Designing a nanobody against the phosphohistidine phosphatase SixA

The nanobody covers a patch of helix, strand and loop on the phosphohistidine phosphatase SixA from a Nitrospirota bacterium, where charged side chains surround small residues and an exposed strand edge. Every structure and outcome here is computed, and none has been confirmed by experiment.

Target sequence: MLFLIQHGEAMSEAEHPERPLTPRGRAEVQYVAELLARSSMPRPRDIWHSGKRRAAETAHIMTQALAPAASVQAVEGLMPNDDVQPMAHRLCRASDDLMIVGHLPFLSRLTSLLVAGQEEPALVRFRMGGVVALDRENERWVIVAVVTPELVRLDM

Starting nanobody: QVQLVESGGGSVQAGGSLRLSCAASGSTSDIEVYGWFRQAPGKEREGVAALLTEFGSTYYADSVKGRFTVSLDNAKNTVYLQMNSLKPEDTALYYCAANLKWVTFPPKPSSYDYWGQGTQVTVSA

Predicted structure:
């Protein structure tokens, strides 16, 4: 199973040049991770992120709340405007449960390419801190879940 | 200020293993990232592995994935590079590096302010 997550809400470059997550961003990612942890969904064995601070921090929250035994790595080719084709080819060869923490428009284009064979149009609306889960049968990818912070009570 | 001292280099036959150590001293609590770099004769210095101290995530160059493992012992302020299944192409001077600010990946030598003096690894056929 493949989990695609857009990093949580991050500070602007003007607020902090490294753009860590905001307190809201951390809380939203935490709630989504806890929802997934209470589910019957497989736990990712690997978590990949772009190497941006906001992606690494999101990956860390996911690791601690959902998959503490996962290997967490910065991986090339996950920047917002990177070509999605190399990653799509790599994912078609992968067999293990994987989470990717990334950015738009990359994640939207990757999802459309995997599911429909072309990068446009967008098939799903990503939210910061939101997860799109995909499953593969043979050579076909299908979206099996979309989990967003709005689906979790943030006022608790 | 941070000082870095590498150890554990040496000669090994192809297929062998070595573990490099990098002991950090000084303002070690301020270190955001450790990197391992190598430089073969006549080649540019290249990043082989990195470790983010705050979040524990790692990076590996494609040429070493599955063979090398980076780890950190916070109590000793020592970062390790476990090198398995060594090849003659891994022969190089290996450097430990550190930075007090976040760096992007893949690691670039210009992004790191603190460097060890290097330790030689030689892999014979």
């Amino acid at each position: 199973m493949l989990f695609l997550i857009q990093h949580g809400e991050a500070m602007s470059e003007a607020e902090h040049p490294e753009r860590p997550l905001t307190p809201r961003g951390r809380a939203e990612v935490q709630y989504v991770a806890e929802l997934l942890a209470r589910s019957s969904m497989p736990r990712p064995r690997d978590i990949w992120h772009s190497g941006k601070r906001r992606a690494a921090e999101t990956a860390h929250i996911m690791t601690q709340a959902l998959a503490p035994a996962a290997s967490v790595q910065a991986v090339e080719g996950l920047m917002p405007n990177d070509d999605v084709q190399p990653m799509a080819h790599r994912l078609c060869r992968a067999s293990d449960d994987l989470m990717i923490v990334g950015h738009l428009p990359f994640l939207s284009r990757l999802t459309s390419l995997l599911v429909a064979g072309q990068e446009e149009p967008a098939l799903v609306r990503f939210r910061m801190g939101g997860v799109v889960a995909l499953d593969r049968e043979n050579e076909r990818w299908v979206i099996v879940a979309v989990v967003t912070p709005e689906l979790v009570r943030l006022d608790m | 200020q941070v000082q870095l001292v590498e150890s554990g280099g040496g000669s090994v036959q192809a297929g062998g293993s070595l573990r490099l150590s990098c002991a950090a001293s000084g303002s070690t609590s301020d270190i955001e990232v450790y990197g391992w770099f190598r430089q073969a004769p006549g080649k540019e210095r290249e990043g082989v592995a990195a470790l983010l101290t705050e979040f524990g995530s790692t990076y590996y160059a494609d040429s070493v994935k599955g063979r090398f493992t980076v780890s950190l012992d916070n109590a000793k302020n020592t970062v390790y590079l476990q090198m398995n299944s060594l090849k003659p192409e891994d022969t190089a001077l290996y450097y430990c590096a550190a930075n007090l600010k976040w760096v992007t990946f893949p690691p670039k030598p210009s992004s790191y302010d603190y460097w060890g003096q290097g330790t030689q690894v030689t892999v014979s056929a």

Numbering is sequential along each chain and follows no antibody scheme. At the start, the binder's CDR2 loop pairs with the target's strand and rests on a helix, while CDR3 reaches the nearby loops. All replacements are in the binder.

1. What follows from changing Glu54 to Ile in CDR2 and Pro106 to Lys in CDR3? Glu54 forms a salt bridge with target Arg53, and Pro106 rests on target Glu76. Prediction: The candidate is far inferior to the start by the score, with no reliable pose. Losing the bridge or disturbing CDR3 could be responsible.

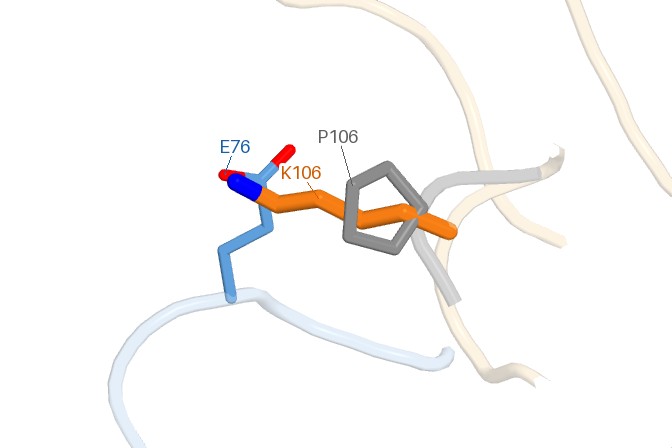
Pro106 to Lys is overlaid on the earlier pose near target Glu76, with the old side chain gray, the new one orange and target residues blue. These views use one predicted model apiece and draw its polar contacts as dashes; the text goes by what most predictions agree on, which may be fewer bonds.

2. How does CDR3 take Trp102 to Gln with Phe105 to Trp? Trp102 lies against target Glu18, Lys52, Arg53 and Ala56 and hydrogen-bonds to Glu18 and Gly51, while Phe105 touches target Gly51 and Ala74. Prediction: Binding is expected to be far weaker, and the nanobody cannot be placed with confidence. Glutamine probably cannot cover what the broad indole ring does, though added bulk at 105 may also matter.

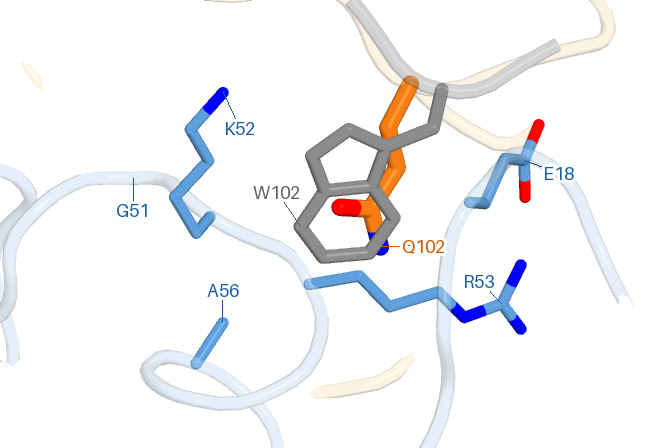
Trp102 to Gln is overlaid on the earlier pose among target Glu18, Gly51, Lys52, Arg53 and Ala56.

3. What about Thr58 to Ser with Pro106 to Tyr? Thr58, in CDR2, pairs backbone to backbone with target Val72 and Ala74, and Pro106 touches target Glu76. Prediction: By the score, this pair is far inferior, and its pose is uncertain. Serine favors strands less than threonine does, and tyrosine may crowd CDR3.

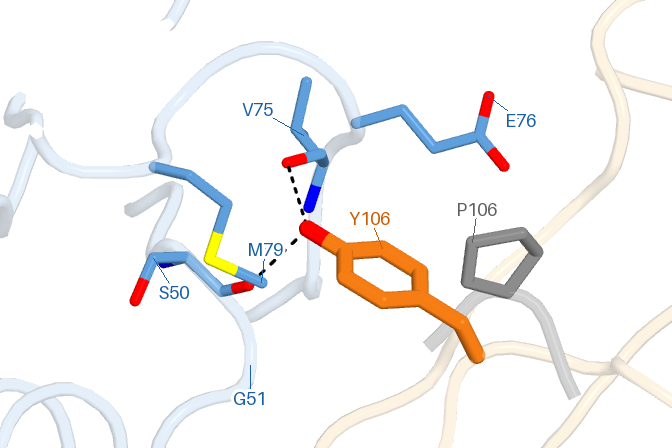
Pro106 to Tyr appears with target Ser50, Gly51, Val75, Glu76 and Met79.

4. What does reversing a charge in CDR1, Glu32 to Arg, do? Glu32 only grazes target Arg53. Prediction: The candidate is predicted to bind more tightly and becomes the best design so far. Arg32 forms a salt bridge with target Glu18, which apparently outweighs both its closeness to the target's positive Arg53 and the loss of binder Glu54's bridge.

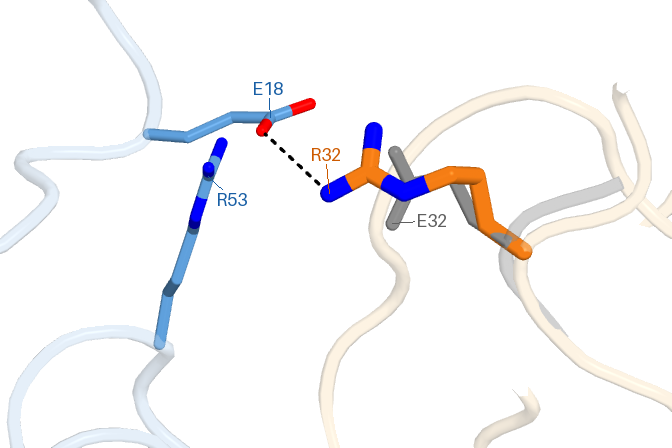
Glu32 to Arg appears with target Glu18 and Arg53.

5. How do Trp102 to Tyr and Phe105 to Asp fare? Trp102 spans target Glu18, Gly51, Lys52, Arg53 and Ala56, and Phe105 meets target Gly51 and Ala74. Prediction: Modelled binding is far weaker, with no dependable pose. A smaller ring may not stand in for tryptophan, or a charge may sit poorly where phenylalanine was.

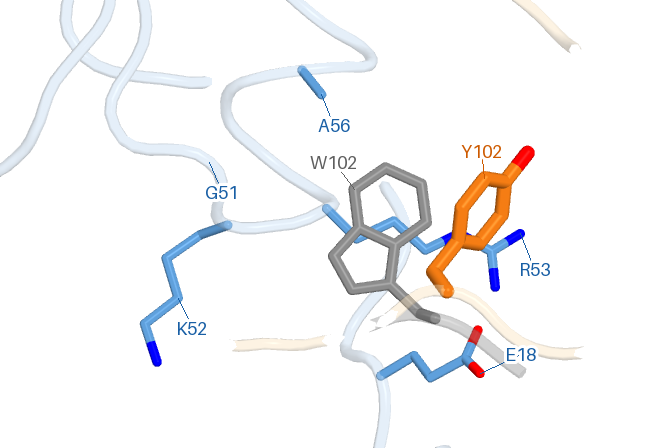
Trp102 to Tyr is overlaid on the earlier pose among target Glu18, Gly51, Lys52, Arg53 and Ala56.

6. What if CDR3 receives Thr104 to Glu and Phe105 to Ala? Thr104 has no lasting contact, whereas Phe105 leans on target Gly51 and Ala74. Prediction: The score is essentially unchanged, and neither replacement is kept. Glu104 forms a salt bridge with target Lys52 and binder Glu54 regains its bridge, but Ala105 only skims the surface. Gained charge pairing may offset lost packing.

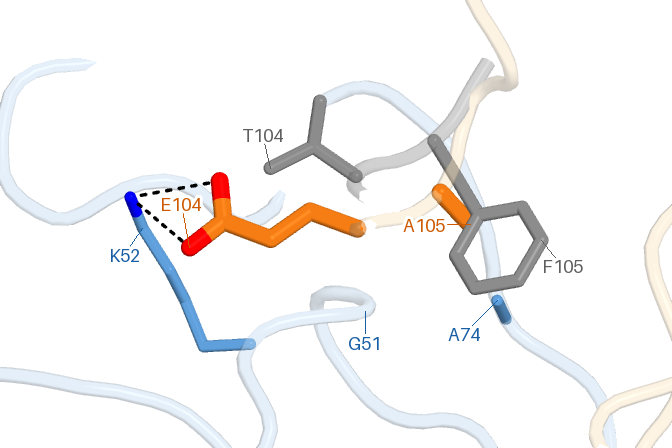
Phe105 to Ala and Thr104 to Glu appear with target Gly51, Lys52 and Ala74.

7. What comes of Arg32 to Tyr with Tyr59 to Ala? Arg32 bridges to target Glu18, while Tyr59 in CDR2 lies on target Ala74 and Glu76, hydrogen-bonding to the latter. Prediction: This candidate is far inferior by the score and finds no clear pose. Neither new side chain can reproduce the old interactions, so either could be to blame.

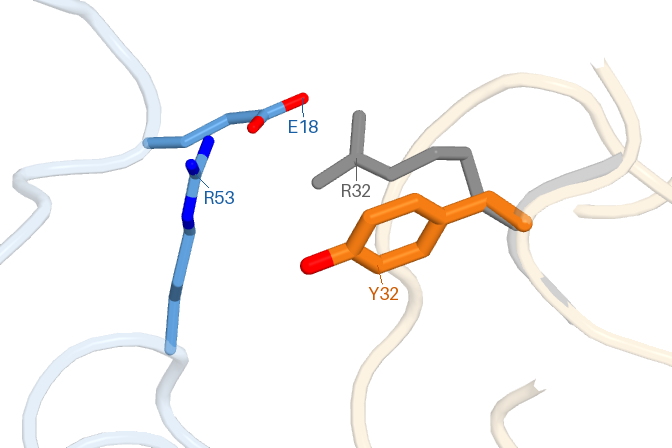
Arg32 to Tyr is overlaid on the earlier pose near target Glu18 and Arg53.

8. What does Pro106 to Asn do alone? The proline sits against target Glu76. Prediction: The nanobody is predicted to bind far more weakly, and its placement is unreliable. As with lysine and tyrosine, this spot in the loop may not accommodate a side chain that projects farther.

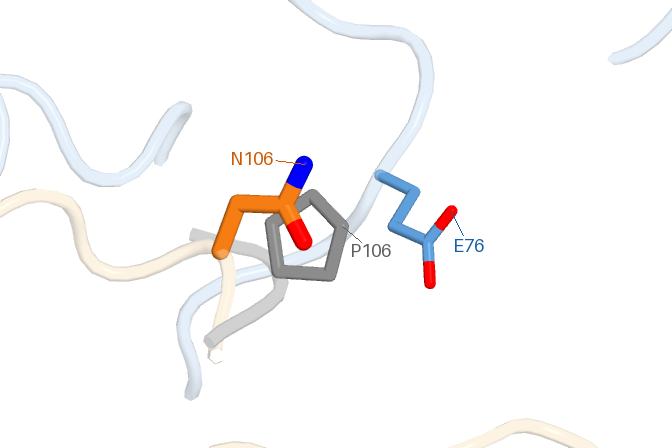
Pro106 to Asn is overlaid on the earlier pose near target Glu76.

9. How does CDR2 respond to Leu52 to Gln and Phe55 to Trp? Leu52 brushes target His49 and Ala56, and Phe55 covers Ala56, Glu57 and His60 on the target helix. Prediction: The result is inferior by the score. Trp55 keeps the helix contacts, but Gln52 holds none, and the binder loses Arg32's bridge and Ser57's packing against target Val72. Either replacement may nudge the loops out of position.

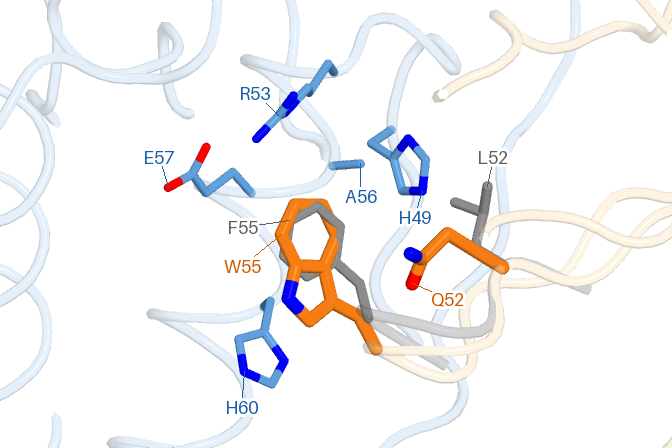
Phe55 to Trp and Leu52 to Gln appear with target His49, Arg53, Ala56, Glu57 and His60.

10. What happens with Leu52 to Trp and Thr104 to Glu? Leu52 only just reaches target His49 and Ala56, and Thr104 has no regular partner. Prediction: The candidate is predicted to bind far more tightly and is now the best design so far. Trp52 rests on target Ala74 and Glu104 bridges to target Lys52, while binder Phe105 leaves Gly51 and Ala74 and binder Ser57 leaves Val72. New nonpolar contact and charge pairing plausibly both help, but their shares cannot be separated.

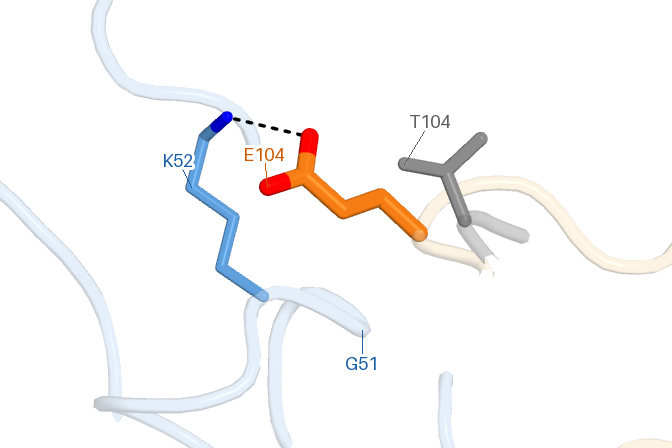
Thr104 to Glu appears with target Gly51 and Lys52.

11. Where do Phe55 to Met and Ser57 to Thr lead? Phe55 lies on the target helix, and Ser57 hydrogen-bonds to target His49. Prediction: They leave the design far inferior by the score. Both positions keep those contacts and Thr57 adds packing, but binder Trp52 loses target Ala74, and binder Trp102 loses target Gly51 and Lys52. Small changes in CDR2 seem to unseat both tryptophans.

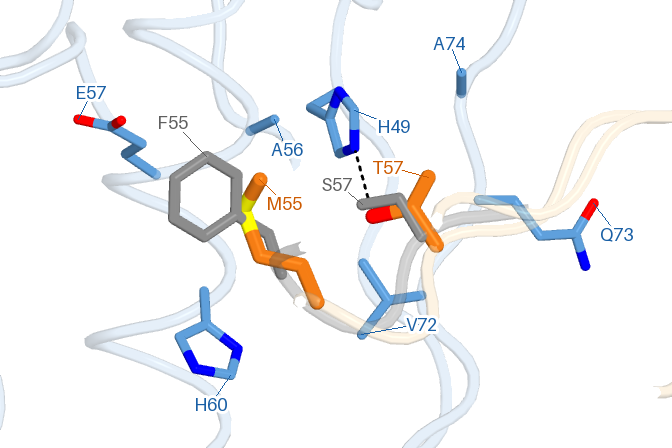
Phe55 to Met and Ser57 to Thr appear with target His49, Ala56, Glu57, His60, Val72, Gln73 and Ala74.

12. What is the effect of Pro106 to Ala with Pro107 to Ser in CDR3? Pro106 by now has no stable contact, and Pro107 grazes target Glu76. Prediction: The pair is superior by the score and is carried forward. Ser107 hydrogen-bonds to Glu76, while Ala106 holds no contact. The new bond may explain the gain, with alanine perhaps small enough to be tolerated.

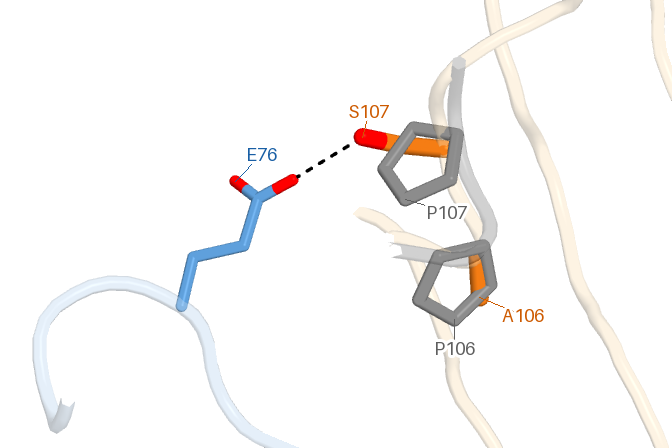
Pro107 to Ser and Pro106 to Ala appear with target Glu76.

13. How about Phe55 to Leu with Ser57 to Tyr? Phe55 covers target Ala56, Glu57 and His60, and Ser57 bonds to target His49. Prediction: Computed binding is far weaker. The pose shifts, leaving Leu55 on target Glu57 alone and Tyr57 on Glu57 and His60, while binder Thr58 loses its strand pairing. Tyrosine may be too large for the serine's site, and leucine too small to cover the helix.

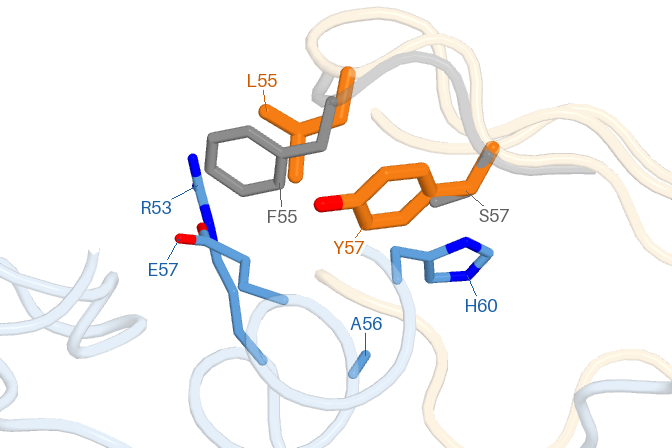
Phe55 to Leu and Ser57 to Tyr appear with target Arg53, Ala56, Glu57 and His60, the old binder overlaid on the new pose.

14. What do Gly56 to Ser and Ser107 to Leu bring? Gly56, in CDR2, lightly touches target His60 and Val72, and Ser107 bonds to target Glu76. Prediction: The score marks this candidate as far inferior. Neither new residue holds a contact, and in a shifted pose the binder's Trp52, Phe55 and Ser57 each lose a partner. Leucine lacks the hydroxyl that bonded to Glu76, and the CDR2 turn may need glycine's flexibility.

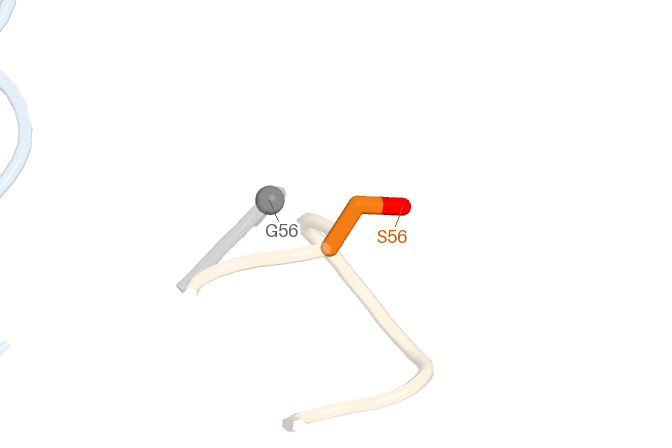
Gly56 to Ser appears with the old binder overlaid on the new pose and no target residue close enough to draw.

15. What does Phe55 to Met do by itself? The ring rests on target Ala56, Glu57 and His60. Prediction: The design is predicted to bind more weakly. Methionine touches the same residues, so the contacts do not explain the drop. A rigid, flat ring may fit the helix more snugly.

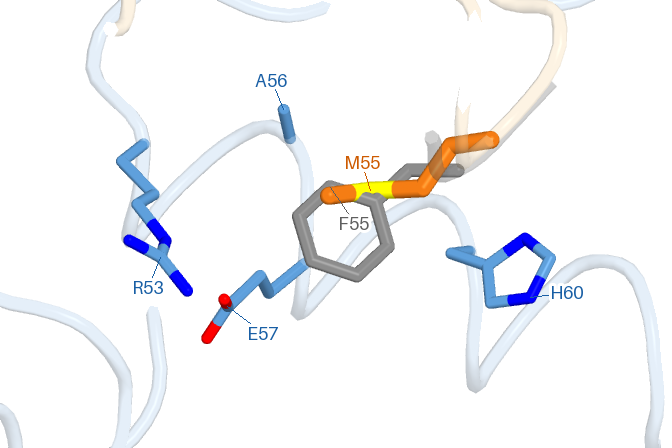
Phe55 to Met appears with target Arg53, Ala56, Glu57 and His60.

16. What results from Arg32 to Glu and Glu104 to Pro? Arg32 bridges to target Glu18, while Glu104 touches target Gly51 and bridges to Lys52. Prediction: Far weaker binding is predicted, in a different pose. Glu32 has no firm partner and Pro104 touches only Gly51. Losing both bridges is a likely cause, and proline may also distort CDR3.

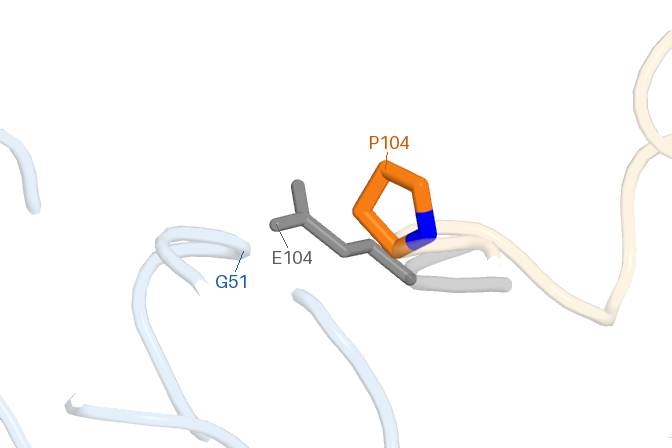
Glu104 to Pro appears with target Gly51, the old binder overlaid on the new pose.

The best design overall is candidate 12, which combines Glu32 to Arg, Leu52 to Trp, Thr104 to Glu, Pro106 to Ala and Pro107 to Ser. It is far superior to the start by the score, and its interface is predicted with confidence.

Final sequence: QVQLVESGGGSVQAGGSLRLSCAASGSTSDIRVYGWFRQAPGKEREGVAALWTEFGSTYYADSVKGRFTVSLDNAKNTVYLQMNSLKPEDTALYYCAANLKWVEFASKPSSYDYWGQGTQVTVSA

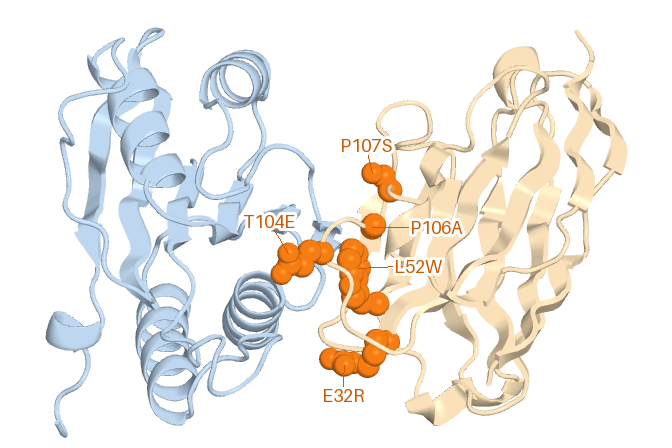
The final complex shows the target in pale blue and the binder in pale orange, with side chains that differ from the start as orange spheres.

For this target, the predictions favor a binder that pairs Thr58's backbone with the strand at target Val72 and Ala74 and surrounds it with aromatic side chains. Binder Phe55 covers the helix, Trp52 and Tyr59 meet target Ala74, and Trp102 lies between target Glu18 and the helix. They also favor matched polar partners: binder Arg32 for target Glu18, Glu104 for target Lys52, Ser57 for target His49 and Ser107 for target Glu76.

Single replacements argue against methionine at binder position 55 and asparagine at 106. Paired replacements suggest, less firmly, avoiding larger side chains at 56, 57 and 106 and smaller ones at 59 and 102.